Scientist: The target is an HMA domain-containing protein from Bacillota, and the binder is a nanobody.
Target sequence: MKIIVNVAMKQDDIIKTVEAVEGLEAKFIEKKGLKLYFEVNESQKDPAAYVKKVLKAVPQYGALYYAVENVK
Starting nanobody, numbered sequentially along the chain: QVQLQESGGGLVQPGGSLRLSCAASGSIYRLFIMGWYRQAPGKQREQVATITSKGLALYADSVKGRFTISRDNAKNTVYLQMNSLKPEDTAVYYCNAFYQDRSGRFRSSWGQGTQVTVSS

Structure prediction before any mutation:
Amino acid sequence: MKIIVNVAMKQDDIIKTVEAVEGLEAKFIEKKGLKLYFEVNESQKDPAAYVKKVLKAVPQYGALYYAVENVK
Amino acid sequence: QVQLQESGGGLVQPGGSLRLSCAASGSIYRLFIMGWYRQAPGKQREQVATITSKGLALYADSVKGRFTISRDNAKNTVYLQMNSLKPEDTAVYYCNAFYQDRSGRFRSSWGQGTQVTVSS
Repeated sequence: MKIIVNVAMKQDDIIKTVEAVEGLEAKFIEKKGLKLYFEVNESQKDPAAYVKKVLKAVPQYGALYYAVENVK
Repeated sequence: QVQLQESGGGLVQPGGSLRLSCAASGSIYRLFIMGWYRQAPGKQREQVATITSKGLALYADSVKGRFTISRDNAKNTVYLQMNSLKPEDTAVYYCNAFYQDRSGRFRSSWGQGTQVTVSS
């Protein structure tokens, strides 16, 4: 399964943070512009929502505009 | 449902050191982030340091190089080693945990705080 984090700033930090999220086994694939693509395992039915909740708990990201999406 | 117990605060002279501890207990399925925040009188609570379960640490700029956060996952405990303390570090220090409980809900819990006073 794949997810996209769409963000303009702190991309390198966010890649490390997403790969550290427990219960997902996320691995960064590639960046295309503002889109960061990750492969995730099948542990979560809605991995984008799961990741978004963890990112919202990181204070350094509180002022960022970002979206997290499941790849169709 | 999760209780956080801080310890290690106190009074110390400028240039001194303290080590804070915070143990999490209760109904935890996954413990994503633990960290330390502080609040000085008349100011808003600010992030000091956070650490993920895999050891990724993030610090406020004002404490980089002086404070070190670490985590013992077997004990669900986070530590803050505070070196080269300054009067502006005086605050109540709060532990925070962001976790998933056993029903699958995301939760945040705060400790009651421990006072750190840096004064001659």
Every effect on binding discussed here comes from a computed interface score on modelled structures, not from an experiment. With the starting design as the parent sequence, what do F32Q and K54A do together?

Colleague: Phe32, in CDR1, packs against the target's Glu22, Tyr50 and Val54. Lys54, in CDR2, hydrogen-bonds through its side chain to the backbone of Glu19 and rests on Ala20. With both substitutions, predicted binding is improved, so the pair enters the parent sequence. Gln32 now hydrogen-bonds to Tyr50 and to the backbone of Glu22, while Ala54 keeps only the Ala20 contact. Gln32's polar side chain probably suits that spot, but the two effects can't be separated.

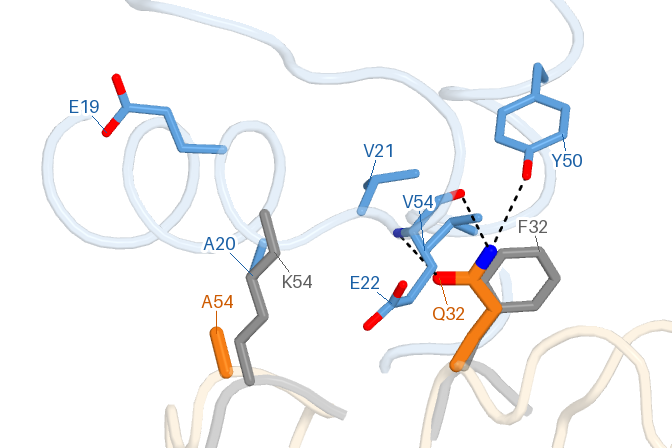
F32Q and K54A, with old side chains in gray, new ones in orange and the target's Glu19, Ala20, Val21, Glu22, Tyr50 and Val54 in blue. Only one of the repeated predictions is pictured each time, with dashes for its possible hydrogen bonds; a bond that most other predictions lack is treated as absent in the text.

Scientist: Next come Q32I, S53N and F106W. What is at stake there?

Colleague: Gln32 has the hydrogen bonds just described. Ser53, in CDR2, hydrogen-bonds to the target's Glu22, and Phe106, in CDR3, packs on Tyr50, Lys53 and Val54. The triple change is expected to be a far weaker binder, and the parent sequence stands. The model can't place any of the three new side chains with confidence. Ile32 can't replace the lost side-chain hydrogen bonds, which may contribute, but the blame can't be divided.

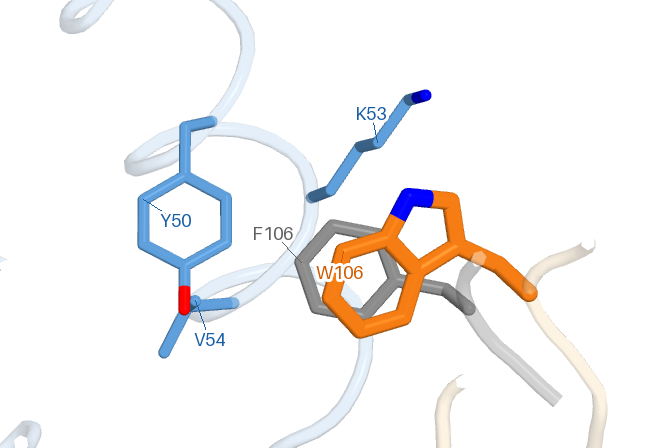
F106W beside the target's Tyr50, Lys53 and Val54.

Scientist: Now Q32L, T52I and L56Y, again as a set?

Colleague: Gln32 still bonds to Glu22 and Tyr50. In CDR2, Thr52 sits on the target's Ala20, and Leu56 lies against Lys16 and Thr17. This set is predicted to strengthen binding greatly, and all three substitutions are carried forward. Leu32 makes only light contact with Glu22, Tyr50 and Val54. Ile52 reaches Thr17, Ala20 and Val21, and Tyr56 packs on Asp13, Lys16 and Thr17 with a hydrogen bond to Asp13. A larger nonpolar residue at 52 and an aromatic one with a hydroxyl at 56 plausibly help, though the round doesn't isolate either.

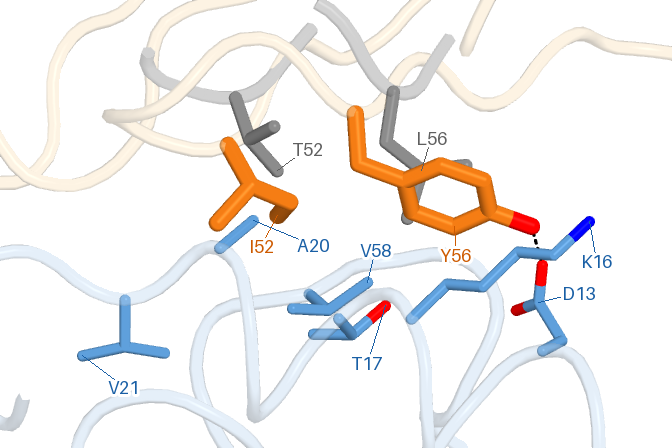
L56Y and T52I near the target's Asp13, Lys16, Thr17, Ala20, Val21 and Val58.

Scientist: What about F98Y alone? That adds a hydroxyl to a CDR3 side chain.

Colleague: Phe98 packs on the target's Lys53 and Ala57. Predicted binding is about the same with tyrosine, so Phe98 stays. Tyr98 still covers Ala57 but no longer packs on Lys53. The ring is kept, which may be why so little changes.

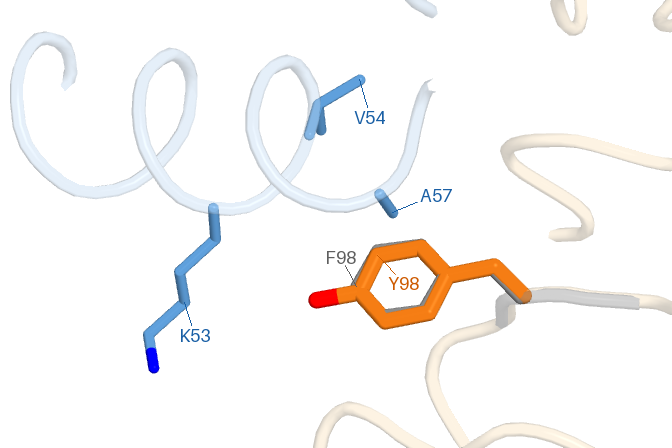
F98Y beside the target's Lys53, Val54 and Ala57.

Scientist: And R30Y with Y56H?

Colleague: Arg30, in CDR1, packs on the target's Glu22, while Tyr56 holds Asp13, Lys16 and Thr17. Predicted binding is essentially unchanged, and neither substitution is adopted. Tyr30 touches Glu22 and Gly23. His56 repeats all of tyrosine's contacts, including the hydrogen bond to Asp13. Histidine is also aromatic and polar, so it can plausibly stand in for tyrosine here.

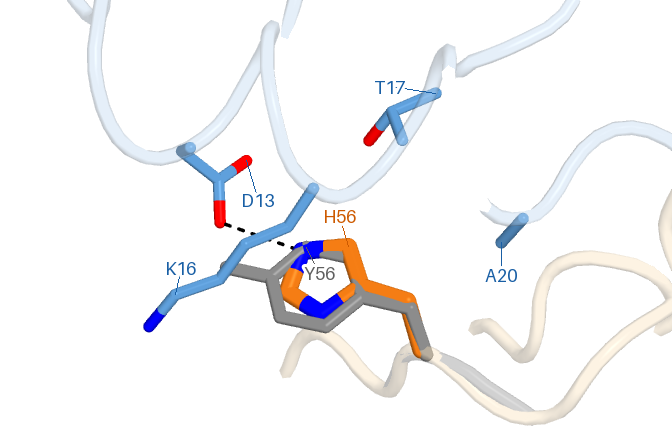
Y56H beside the target's Asp13, Lys16, Thr17 and Ala20.

Scientist: Back to position 54, with A54N on its own. What does the alanine do there?

Colleague: Ala54 pairs with the target's Ala20 by a backbone-to-backbone hydrogen bond and packs on the same residue. With asparagine, the modelled interaction gets stronger, and Asn54 joins the parent sequence. Its own listed contacts are the same as alanine's. The one gain is elsewhere: the binder's Gln47, in the framework, now hydrogen-bonds to the target's Gln60. The contacts at 54 therefore don't explain the improvement.

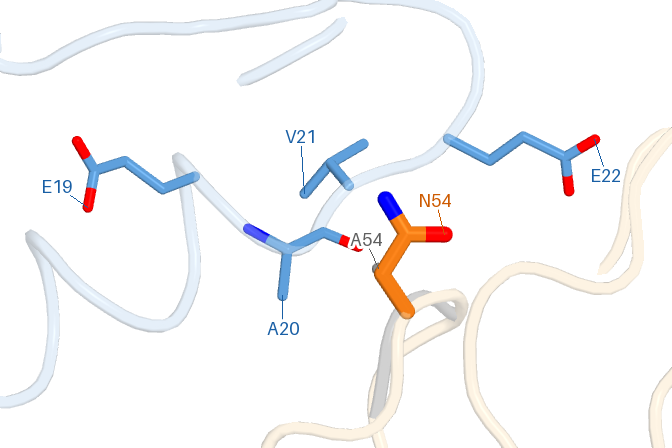
A54N beside the target's Glu19, Ala20, Val21 and Glu22.

Scientist: Then Y56L, which returns that position to its starting residue?

Colleague: Tyr56 has its hydrogen bond to Asp13 and its packing on Asp13, Lys16 and Thr17 to lose. Predicted binding is greatly reduced, and Tyr56 is kept. Leu56 packs on Lys16, Thr17 and Ala20 but has no contact with Asp13. Leucine has no polar group to offer the aspartate, a likely part of the cost. Some packing by Arg30, Ile52 and Leu58 of the binder also disappears.

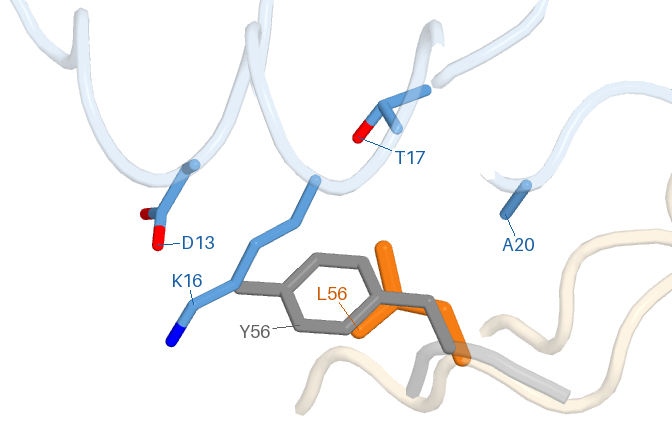
Y56L beside the target's Asp13, Lys16, Thr17 and Ala20.

Scientist: F98Y comes up again, now with Asn54 in the background. Does that matter?

Colleague: Phe98 still packs on Lys53 and Ala57, and the substitution again leaves predicted binding about the same. Phe98 remains. As before, Tyr98 keeps Ala57 and gives up Lys53. Retaining an aromatic ring seems to be enough for either residue to serve.

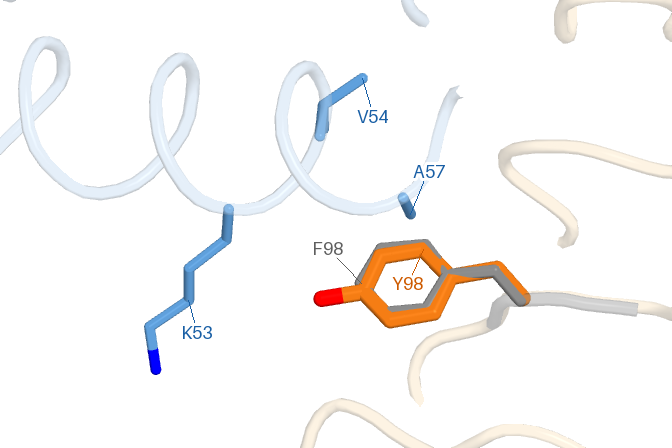
F98Y, in the Asn54 background, beside the target's Lys53, Val54 and Ala57.

Scientist: L32N puts a polar side chain back at position 32. How does it do?

Colleague: Leu32 only lightly touches the target's Val21, Glu22, Tyr50 and Val54. Even so, the asparagine version is expected to be a weaker binder, and leucine stays. Asn32 gains a hydrogen bond to Tyr50 but loses those light contacts. Its smaller nonpolar surface beside the two valines is a plausible reason. Nearby, Arg30 stops packing on Gly23 and Ser53 on Glu22.

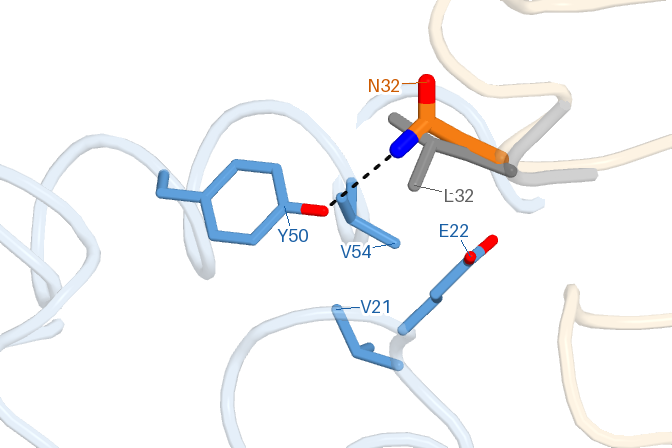
L32N beside the target's Val21, Glu22, Tyr50 and Val54.

Scientist: Two neighbours in CDR2 change next: S53V and N54I.

Colleague: Ser53 packs on the target's Glu22 and its side chain hydrogen-bonds to that residue's backbone. Asn54 has the backbone pairing with Ala20. Together the changes are predicted to weaken binding, so both originals are retained. Val53 barely meets Glu22, and Ile54 packs on Ala20 and Glu22 without the backbone hydrogen bond. Valine's side chain can't hydrogen-bond as serine's does, which may be part of the loss, but the shares of 53 and 54 are unknown.

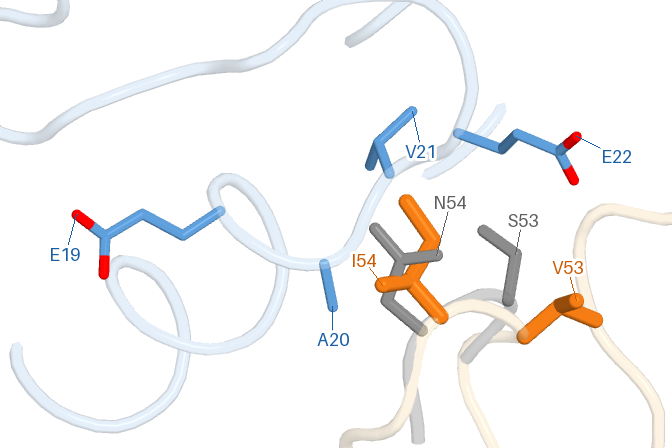
N54I and S53V beside the target's Glu19, Ala20, Val21 and Glu22.

Scientist: A CDR3 set follows: F98W, Q100I and F106R?

Colleague: Phe98 packs on Lys53 and Ala57, Gln100 grazes Tyr50, and Phe106 packs on Tyr50 and Lys53. Predicted binding is much weaker with the three changes, and none is adopted. Trp98 actually touches more, adding Val54, and Ile100 still grazes Tyr50. Arg106 keeps Tyr50 but loses Lys53. Placing a positive charge near that lysine is a reasonable suspect, though no single change can be blamed.

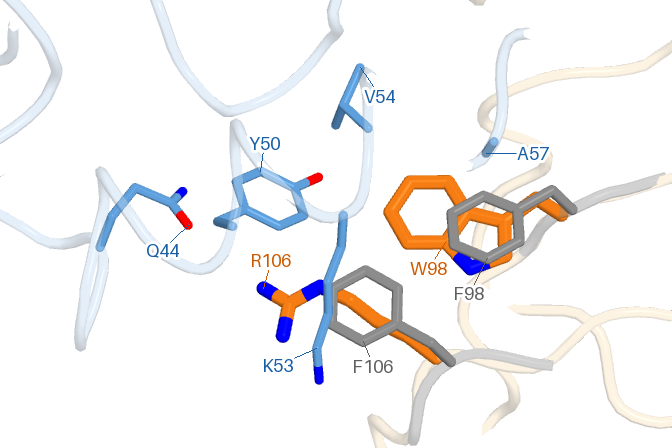
F98W and F106R near the target's Gln44, Tyr50, Lys53, Val54 and Ala57.

Scientist: And F98D alone, where an acid would face Lys53?

Colleague: The phenylalanine it replaces packs on Lys53 and Ala57. This is expected to be a far weaker binder, and Phe98 stays. The model finds no reliable position for Asp98, so no salt bridge to Lys53 can be claimed. A small charged side chain can't supply the nonpolar ring, which probably matters beside Ala57.

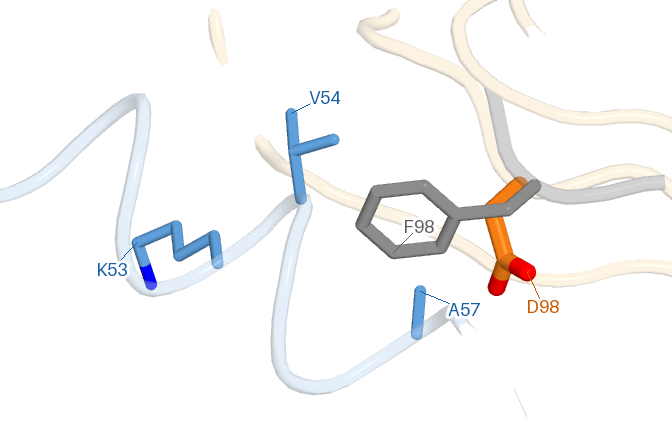
F98D beside the target's Lys53, Val54 and Ala57.

Scientist: What of R30E with L32F? The second restores the starting phenylalanine.

Colleague: Arg30 packs on the target's Glu22 and Gly23, and Leu32 lightly touches Val21, Glu22, Tyr50 and Val54. The modelled interaction gets much weaker with this pair, and the parent sequence is kept. Neither new side chain has a dependable placement. Glu30 would bring a negative charge towards Glu22, a likely source of repulsion, but Phe32 changes at the same time.

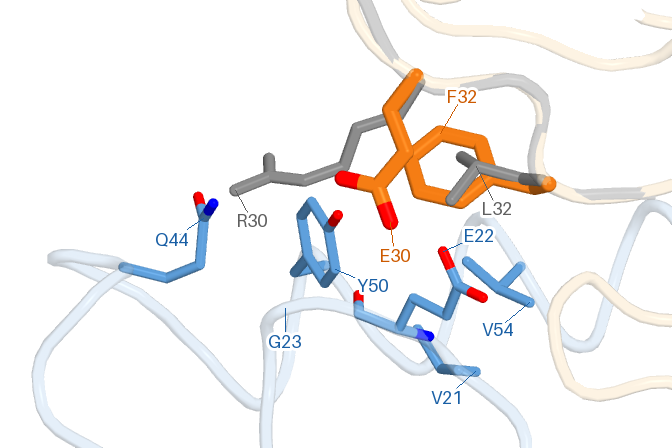
R30E and L32F near the target's Val21, Glu22, Gly23, Gln44, Tyr50 and Val54.

Scientist: Now I33V, N54K and R102P. Does each of these residues touch the target?

Colleague: Ile33, in CDR1, packs on Val54 and Ala57. Asn54 has its pairing with Ala20, and Arg102, in CDR3, has no steady contact. Predicted binding is improved, and all three substitutions are carried forward. Val33 packs on Ala57 and Val58, and Pro102 still has no steady contact. Lys54 keeps the Ala20 interactions and adds a salt bridge to the target's Glu25. That pairing of opposite charges may help, but the round doesn't isolate it.

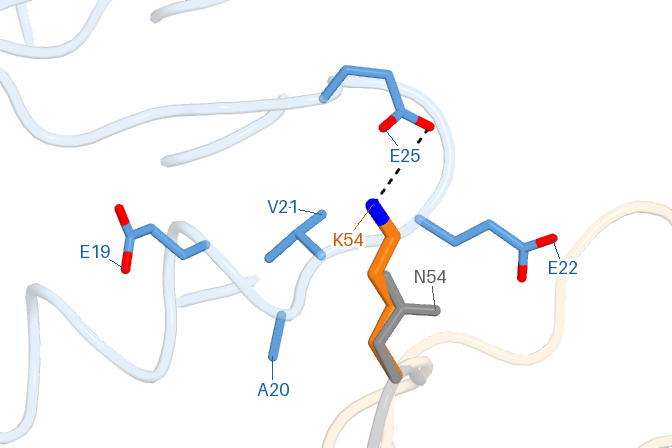
N54K beside the target's Glu19, Ala20, Val21, Glu22 and Glu25.

Scientist: Can an aromatic replace that lysine? The round is K54Y with Y59F.

Colleague: Lys54 has the salt bridge to Glu25 as well as its Ala20 contacts, and Tyr59, in CDR2, only brushes Gln60. Predicted binding is about the same, so neither change is taken up. Tyr54 keeps the backbone pairing, spreads over Ala20, Val21, Glu22 and Glu25, and hydrogen-bonds to Glu25. Phe59 brushes Gln60 as before. Wider packing and a hydrogen bond may offset the lost salt bridge.

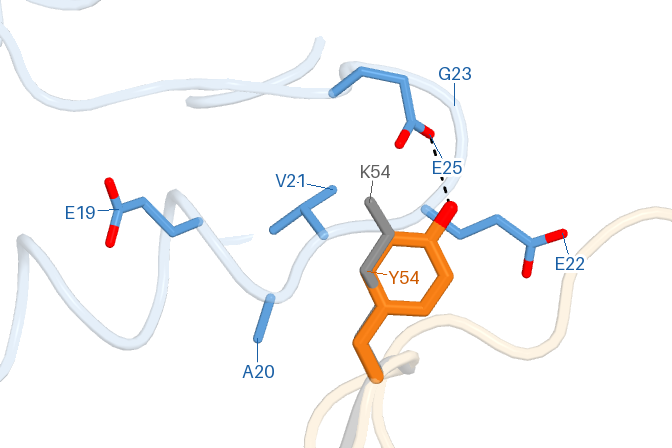
K54Y beside the target's Glu19, Ala20, Val21, Glu22, Gly23 and Glu25.

Scientist: Then R30M, Y56N and L58M?

Colleague: Arg30 packs on Glu22 and Gly23, Tyr56 engages Asp13, Lys16 and Thr17, and Leu58, in CDR2, packs on Val58, Gln60 and Tyr61. The triple change is predicted to weaken binding greatly, and the parent sequence stands. Met30 and Met58 keep their predecessors' contacts. Asn56 packs on Lys16 and hydrogen-bonds to Thr17, but loses Asp13. The missing aromatic ring at 56 is the likeliest factor, though not an isolated one.

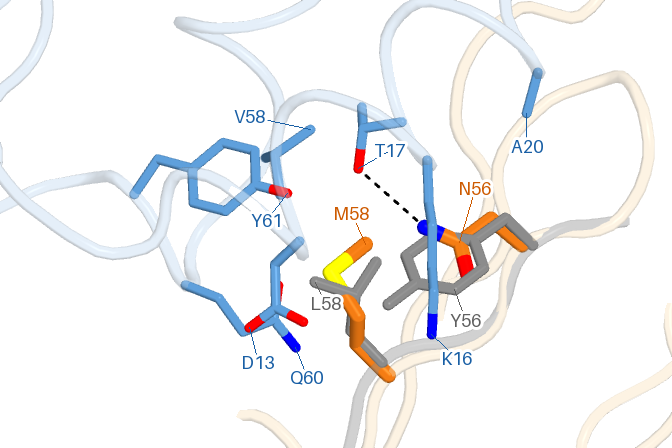
L58M and Y56N near the target's Asp13, Lys16, Thr17, Ala20, Val58, Gln60 and Tyr61.

Scientist: I52M and L58V swap one nonpolar side chain for another. Does shape matter that much?

Colleague: Ile52 packs on Thr17, Ala20 and Val21, and Leu58 on Val58, Gln60 and Tyr61. Predicted binding is reduced, so both originals remain. Met52 trades Val21 for Val58. Val58 of the binder gains a backbone hydrogen bond to Gln60 but no longer packs on the target's Val58 or Tyr61. Valine's smaller side chain may account for that lost packing; the pair can't be untangled.

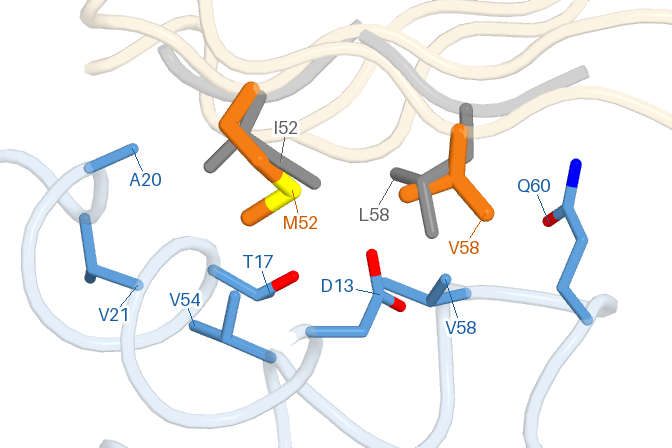
I52M and L58V near the target's Asp13, Thr17, Ala20, Val21, Val54, Val58 and Gln60.

Scientist: And V33I, K54G and Y56L together?

Colleague: Val33 packs on Ala57 and Val58, Lys54 has Ala20 and the salt bridge to Glu25, and Tyr56 has Asp13, Lys16 and Thr17. This is expected to be a much weaker binder, and nothing is adopted. Ile33 keeps valine's contacts. Gly54 retains only the backbone pairing, and Leu56 loses Asp13. Losing polar side-chain interactions at both 54 and 56 is the probable reason.

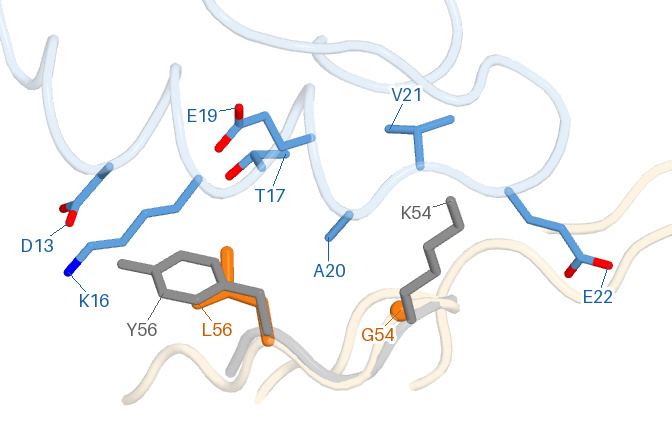
Y56L and K54G near the target's Asp13, Lys16, Thr17, Glu19, Ala20, Val21 and Glu22.

Scientist: So which design is the overall best?

Colleague: It is the parent sequence set by I33V, N54K and R102P, and its predicted binding is far stronger than the starting design's. It differs from the start by F32L, I33V, T52I, L56Y and R102P; position 54 is back to lysine.
Final sequence: QVQLQESGGGLVQPGGSLRLSCAASGSIYRLLVMGWYRQAPGKQREQVATIISKGYALYADSVKGRFTISRDNAKNTVYLQMNSLKPEDTAVYYCNAFYQDPSGRFRSSWGQGTQVTVSS

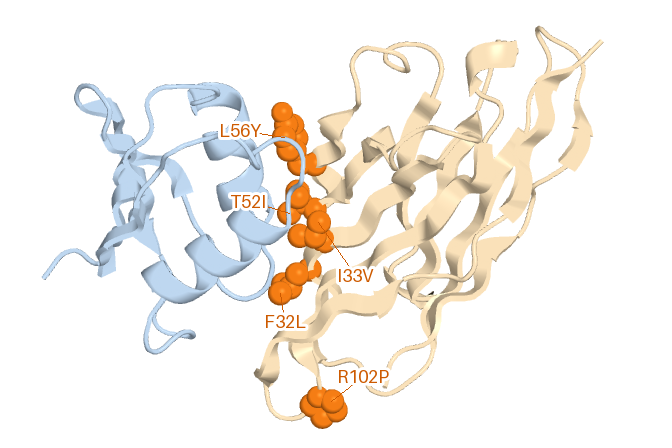
The whole final complex, with the target in pale blue, the binder in pale orange and the side chains that differ from the start as orange spheres.

Scientist: What does this target want from a binder?

Colleague: The clearest demand is at 56. The predictions favor an aromatic side chain that can also hydrogen-bond to the target's Asp13: tyrosine serves, histidine came out level alongside R30Y, and leucine alone costs a great deal. At 98, they favor phenylalanine or tyrosine over Lys53 and Ala57, and aspartate should be avoided. Tryptophan there is unresolved, since it was only tried with other changes.

At 32, leucine is favored over asparagine, even though its contacts are light. At 54, asparagine beats alanine, while lysine or tyrosine can also engage Glu25; glycine and isoleucine appear only in weaker combinations. Isoleucine at 52 and leucine at 58 look like good nonpolar choices against the Ala20 and Val58 areas, with less certainty because their substitutions were paired. Serine at 53 and phenylalanine at 106 are also worth keeping, with the same caution. At 30, an acid facing Glu22 looks risky, though that too was tested only in company. Overall, the predictions favor nonpolar and aromatic packing, with polar groups placed where they can meet Asp13 and Glu25.